# Mutating an antibody Fv against a DUF3846 domain-containing protein

The site on this DUF3846 domain-containing protein posed a mixed chemical problem. Acidic side chains lay among leucines, aromatic rings and exposed backbone, so a binder had to cover nonpolar surface without leaving polar groups buried and unpaired. All structures here were computed rather than measured, and each outcome was a prediction drawn from a modeled interface.

Target sequence: MKLYEVGCIVKDVQPKNGEKISLEEAQALVDGYVELVHLNDDNILLCDEEGLLKHKPINTLATIQARGLGWKGSYLVGSVLFLKDKEF

Starting Fv: VH: QVQLVQSGAEVKKPGASVKVSCKAFGYKFTHHNIHWVRQAPGQGLEWVGWIELKLGMTRYAQKFQGRVTMTRDTSISTAYMELSRLRSDDTAVYYCARGDQYNKHTLDSWGQGTMVTVSS VL: DIQMTQSPSSVSASVGDRVTIACQASQYIDGYLNWYQQRPGKAPQLLIYAASNLQSGVPSRFSGSGSGTDFTLTINSLQPEDFATYYCQQGLSSSPTFGGGTKLEIK

Predicted structure:
């Protein structure tokens, strides 16, 4: 799974325990309560549920990546975790 | 097409609990949140909460925190709202509504509503 | 919570009139504002999403505008079937909230 940070930073992330990331781990990575967004049948992203309200900066690279996977929204903000549906 | 079918009307006494069901048809159940919205007789719409259907994550309006529990059974594409310690001002029609996939908390399909009457 | 203030609370108009309903948020919500129509005895229906986008099947006489905190719903050439209550709702926050509603009565 890949963490997209603001400023075009992409990091590989591994779950602490086994194949699935925990809600607690995911919330630490996105720095907030998790919002789950379905991109297609196999892929999801996790982001801060309140990122827009907190005025987090636009994550241009994450937005492009999400749209490449079928997302039809406007833009994503803050740190964004991309993973397989089965990994969460 | 997309359809949300709710359980039938309920009459309860103060202090009781009620559990309303919402069965979803025509879409991938786990890909959309379910919101619960109520409307007291002659009053406006009041948001109660939502449930995310893959993990069962929930968010409740502060007014209902501690009295409402939202759950789901993904095997039958059904969401539930349970409201406890009922009082007369909980008398309302309770709607379930589907959250849109892309446009933050947009309620694009609604159930028919479930009347809950709380009276002595 | 973000409070949503609708005005007017009710309006009477004739068939063919242009009606405008206002909605104001207590803080910035960008364009995350939805409009719903509720006919008497029926569930609400989504009318407009993201401030200005018509939901599929909604007549073109309906339009929405605004951004930030101030939004409007406009009905051009009012029809008898438009007799209903209209609600705005912000979707930005994790706790969505509704306006108080505007009851539209057709003369």

Residues are numbered sequentially along each chain, not by an antibody scheme.

Trial 1. Heavy-chain K54R and light-chain S94H were made together. In CDR-H2, K54 had formed a salt bridge with target D85, hydrogen-bonded to the D85 and F88 backbones and rested against F88. In CDR-L3, S94 had hydrogen-bonded to target E49 and E50. The variant ranked far below the starting design. It could not be placed reliably on the target, so contacts offered no explanation.

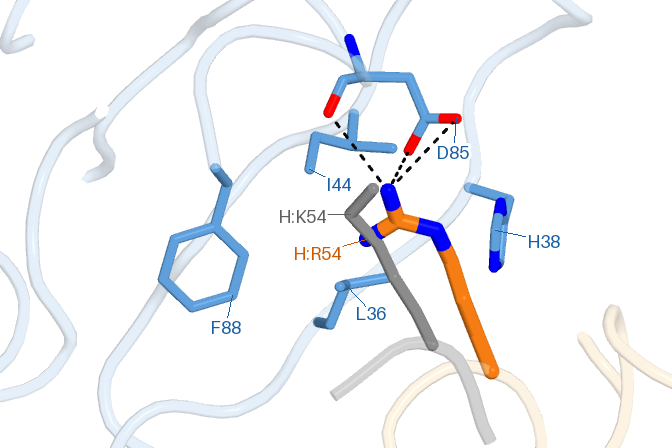
Heavy-chain K54R is shown with the old side chain gray, the new one orange, and target residues including D85 and F88 blue. Only one of the repeated predictions is pictured each time, with dashes for its possible hydrogen bonds; the text counts only contacts that most of the models share.

Trial 2. Heavy-chain K104P replaced a CDR-H3 lysine that had paired with target E35 and hydrogen-bonded to the E49 backbone. Predicted binding was essentially unchanged, and the starting design remained the current lead. Proline only grazed E35, and heavy-chain W50 left target E49. A new hydrogen bond from heavy-chain Y102 to the target G70 backbone may have offset these losses.

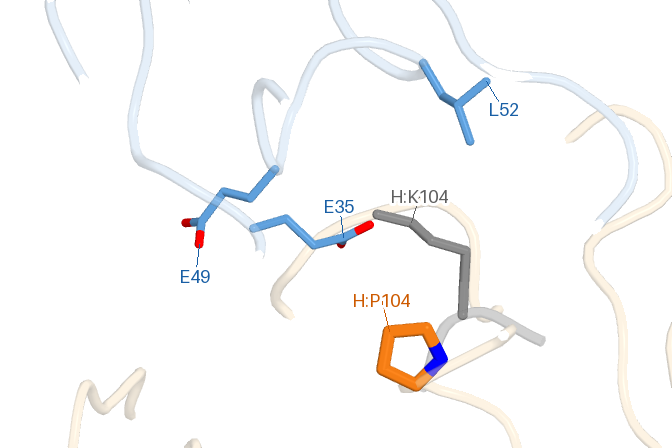
Heavy-chain K104P is shown with target E35, E49 and L52.

Trial 3. Heavy-chain N103W enlarged a CDR-H3 residue that had made no lasting contact with the target. The predicted effect was positive, and the variant became the current lead. The tryptophan lay against target S74, suggesting that its broad ring reached loop surface that asparagine had left uncovered.

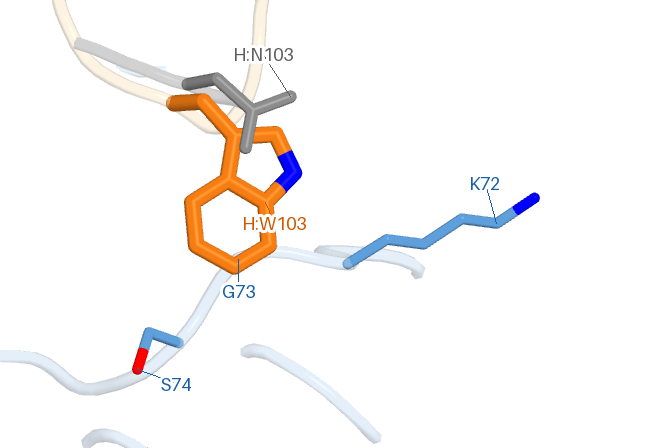
Heavy-chain N103W is shown with target K72, G73 and S74.

Trial 4. Heavy-chain H105R changed another CDR-H3 residue without a steady partner. The result was a better predicted binder and was carried forward. Arginine formed a salt bridge with target E35 and a hydrogen bond to the E49 backbone, probably helped by its reach and dependable charge. Heavy-chain K104 traded its own E35 bridge for packing, while heavy-chain Y102 and W103 gained hydrogen bonds to the backbones of target G70 and K72, respectively.

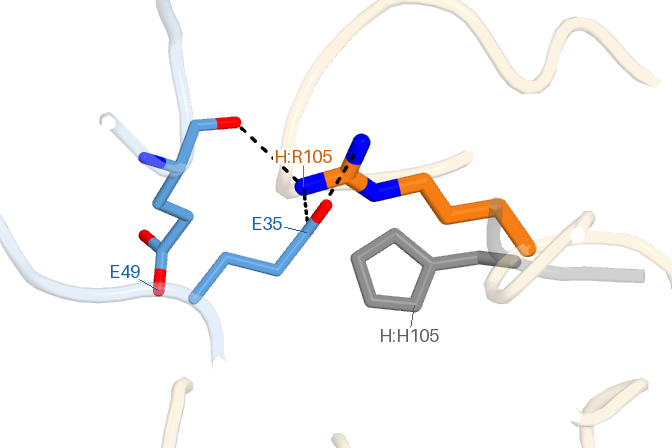
Heavy-chain H105R is shown with target E35 and E49.

Trial 5. Heavy-chain K104P was made in the current lead, where the lysine lay against target E35 and hydrogen-bonded to the L36 backbone. The variant ranked lower. Proline held no stable contact, and although neighbors gained some, heavy-chain H31, W50 and Y102 each lost one. The Y102 bond to target G70, gained in trial 2, was lost here, which may explain why one mutation fared differently in two backgrounds.

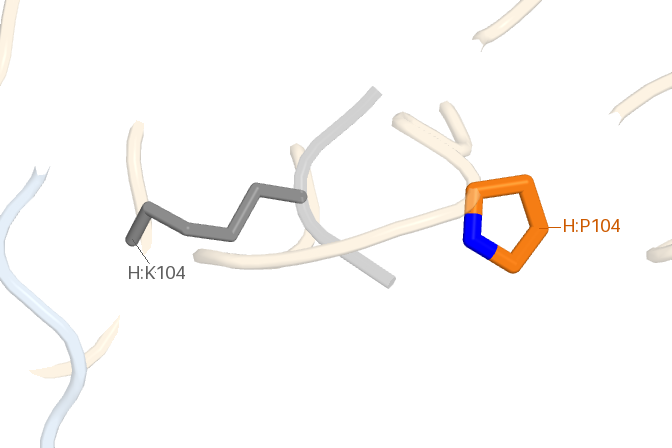
Heavy-chain K104P is shown with the old binder laid onto the new pose and no target residue near enough to draw.

Trial 6. Heavy-chain R59K was paired with light-chain D30L. In CDR-H2, R59 had lain against target Y33 and E49 and formed a salt bridge with E49; in CDR-L1, D30 had hydrogen-bonded to target Y75. The pair scored about level with the current lead and was not kept. Lysine bridged both E49 and E50, while leucine merely brushed target L52. Either both changes were tolerated or their effects canceled.

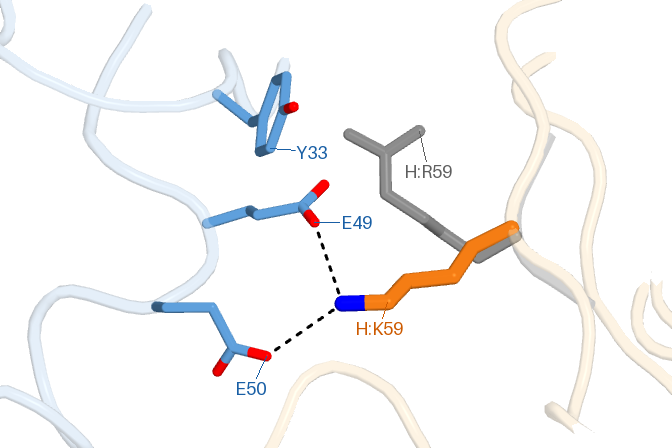
Heavy-chain R59K is shown with target Y33, E49 and E50.

Trial 7. Heavy-chain R59S alone replaced the arginine that met target Y33 and E49. The predicted effect was negative. Serine scarcely reached E49, and light-chain S94 lost its hydrogen bond to that glutamate. Together with trial 6, this suggested that the position needed a long, positive side chain.

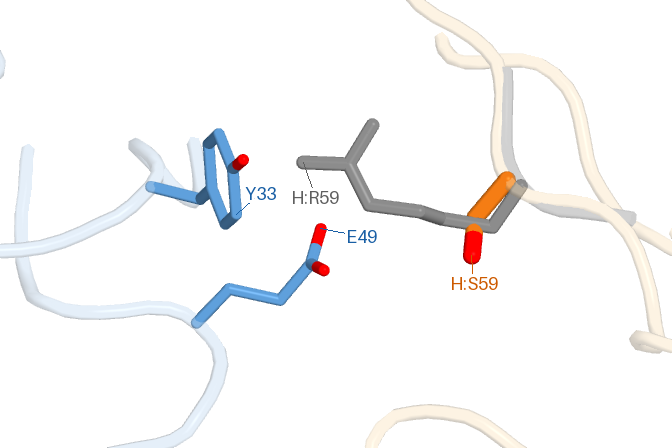
Heavy-chain R59S is shown with target Y33 and E49.

Trial 8. Heavy-chain H31L accompanied light-chain S93W. In CDR-H1, H31 had rested on target H38 and hydrogen-bonded to it; in CDR-L3, S93 had just grazed target L53. The variant was a much poorer predicted binder. Both new side chains packed against those same partners, but leucine could not supply the hydrogen bond. Other contacts rearranged, with heavy-chain K54 losing its bond to the target D85 backbone. Lost polarity, added bulk or both may have been responsible.

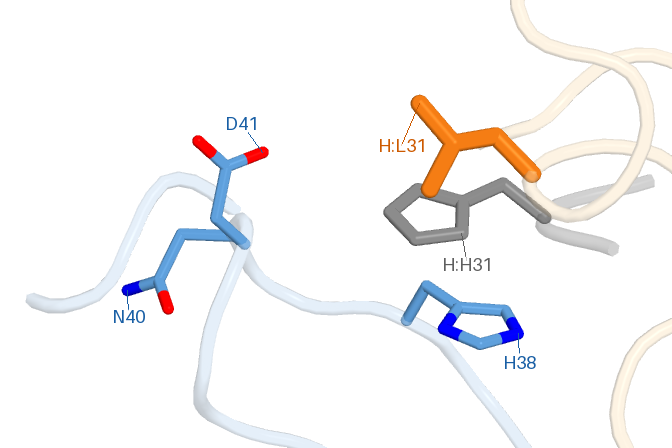
Heavy-chain H31L is shown with target H38, N40 and D41.

Trial 9. Heavy-chain R105E was combined with light-chain S94T. The arginine had engaged target E35 and the E49 backbone, and the serine had hydrogen-bonded to E49 and E50. This design scored below the current lead. The new glutamate sat close to the similarly charged E35, while threonine kept contact only with E49. Repulsion was a plausible cause, although the two mutations were not separated.

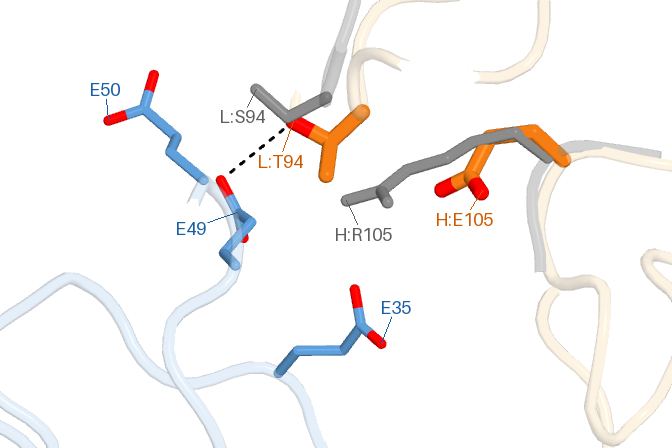
Light-chain S94T and heavy-chain R105E are shown with target E35, E49 and E50.

Trial 10. Heavy-chain R59S returned with light-chain L92K. R59 had contacted target Y33 and E49, and L92, in CDR-L3, had nestled against the target's helical L52 and L53. The predicted effect was strongly negative. Serine had no steady partner, lysine touched only L52, and heavy-chain H31 and K54 also lost contacts. The drop exceeded that for R59S alone, suggesting that a charge suited this leucine patch poorly.

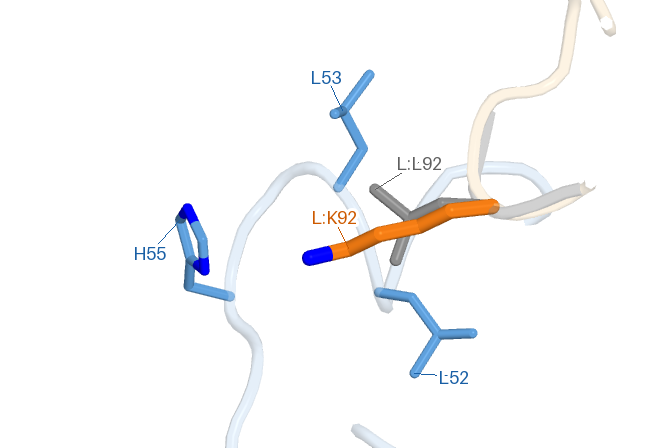
Light-chain L92K is shown with target L52, L53 and H55.

Trial 11. Heavy-chain K54R was paired with light-chain S94Y. The lysine had engaged target L36, D85 and F88, and the serine E49 and E50. The variant ranked far lower than the current lead. Arginine kept the D85 and F88 interactions but left L36; tyrosine lay across target E49, E50 and L53 without hydrogen bonds. As in trial 1, either larger side chain might have fitted badly.

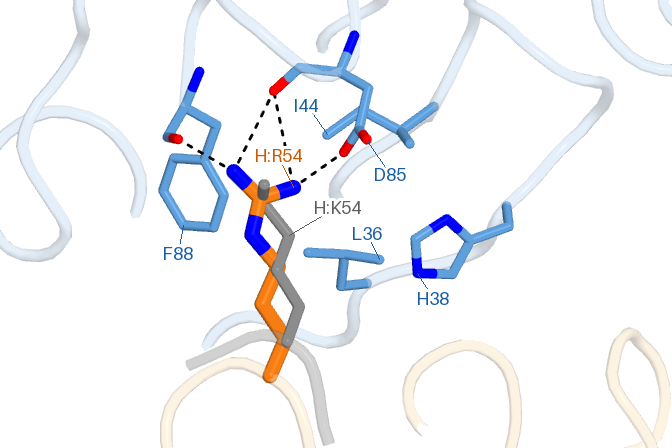
Heavy-chain K54R is shown with target residues including L36, D85 and F88.

Trial 12. Heavy-chain D100N was made with light-chain Y32F. In CDR-H3, D100 had lacked a steady target contact; in CDR-L1, Y32 had rested on target L52. The pair scored above the current lead and replaced it. Asparagine still had no steady partner, whereas phenylalanine touched target L52, S74 and Y75. Losing the hydroxyl may have let the ring settle, and removing a negative charge may have suited the acidic site, but neither mutation was tested alone.

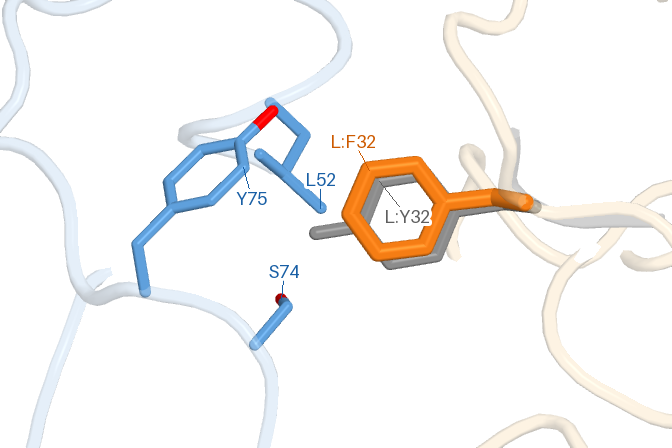
Light-chain Y32F is shown with target L52, S74 and Y75.

Trial 13. Heavy-chain R105K exchanged the arginine that linked target E35 and the E49 backbone for another cation. The variant was a poorer predicted binder. Lysine paired with the E49 side chain instead, and heavy-chain R59 and light-chain S94 stopped packing there. Charge alone seemed insufficient, probably because arginine's branched tip could serve both original partners at once.

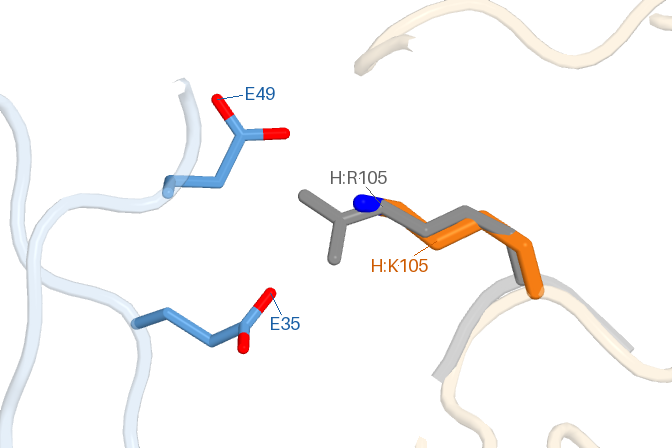
Heavy-chain R105K is shown with target E35 and E49.

Trial 14. Heavy-chain R105N put a neutral amide in place of the same partner of target E35 and E49. It ranked lower than the current lead. Asparagine made no lasting contact, presumably being too short. Heavy-chain K104 took over both interactions but gave up its bond to the target L36 backbone, so one cation apparently could not do the work of two.

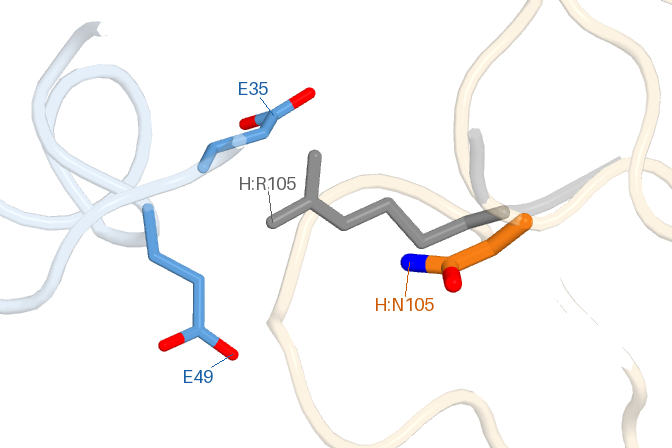
Heavy-chain R105N is shown with target E35 and E49.

Trial 15. Light-chain S93I changed a serine that by now rested against target L53. The predicted effect was negative. Isoleucine also touched L53, but neighboring light-chain L92 no longer did. The branched side chain may have displaced a useful contact, consistent with the possible cost of bulk here in trial 8.

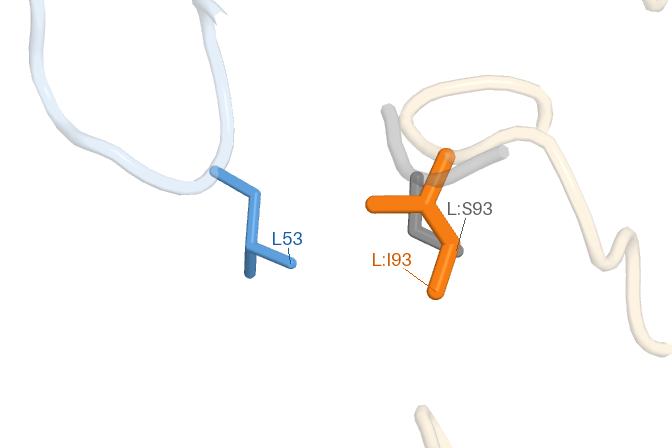
Light-chain S93I is shown with target L53.

The best design came from trial 12 and carried heavy-chain D100N, N103W and H105R with light-chain Y32F. It was a far better predicted binder than the start, and its interface was modeled with confidence.

Final Fv: VH: QVQLVQSGAEVKKPGASVKVSCKAFGYKFTHHNIHWVRQAPGQGLEWVGWIELKLGMTRYAQKFQGRVTMTRDTSISTAYMELSRLRSDDTAVYYCARGNQYWKRTLDSWGQGTMVTVSS VL: DIQMTQSPSSVSASVGDRVTIACQASQYIDGFLNWYQQRPGKAPQLLIYAASNLQSGVPSRFSGSGSGTDFTLTINSLQPEDFATYYCQQGLSSSPTFGGGTKLEIK

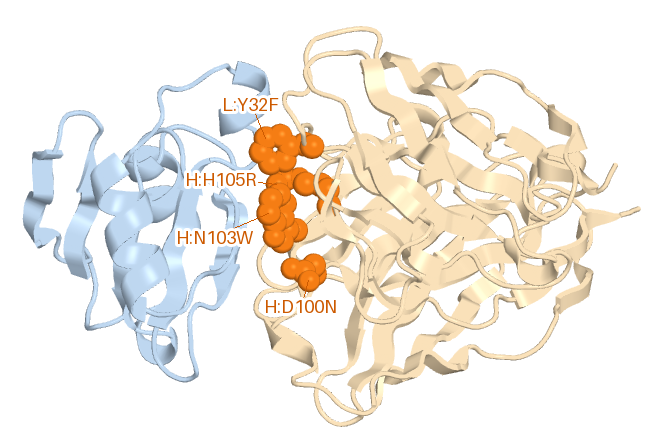
The final complex is shown with the target pale blue, the binder pale orange and the mutated side chains as orange spheres.

For this target, the predictions favored well-placed cations facing the acidic residues: arginine at heavy-chain 105 for target E35 and the E49 backbone, lysine beside it at 104, and arginine or perhaps lysine at heavy-chain 59 for E49. Around these they favored nonpolar packing: tryptophan at heavy-chain 103 on the target loop from K72 to S74, leucine at light-chain 92 on target L52 and L53, and phenylalanine at light-chain 32, tested only together with heavy-chain N100. Heavy-chain H31 on target H38, heavy-chain K54 on target D85 and F88, and light-chain S94 beside target E49 appeared worth keeping, though that evidence came from paired mutations. The predictions argued against shortening heavy-chain R59 to serine, replacing heavy-chain R105, putting proline at 104 once that arginine was present, charging the leucine patch, or adding bulk at light-chain 93 and possibly 94.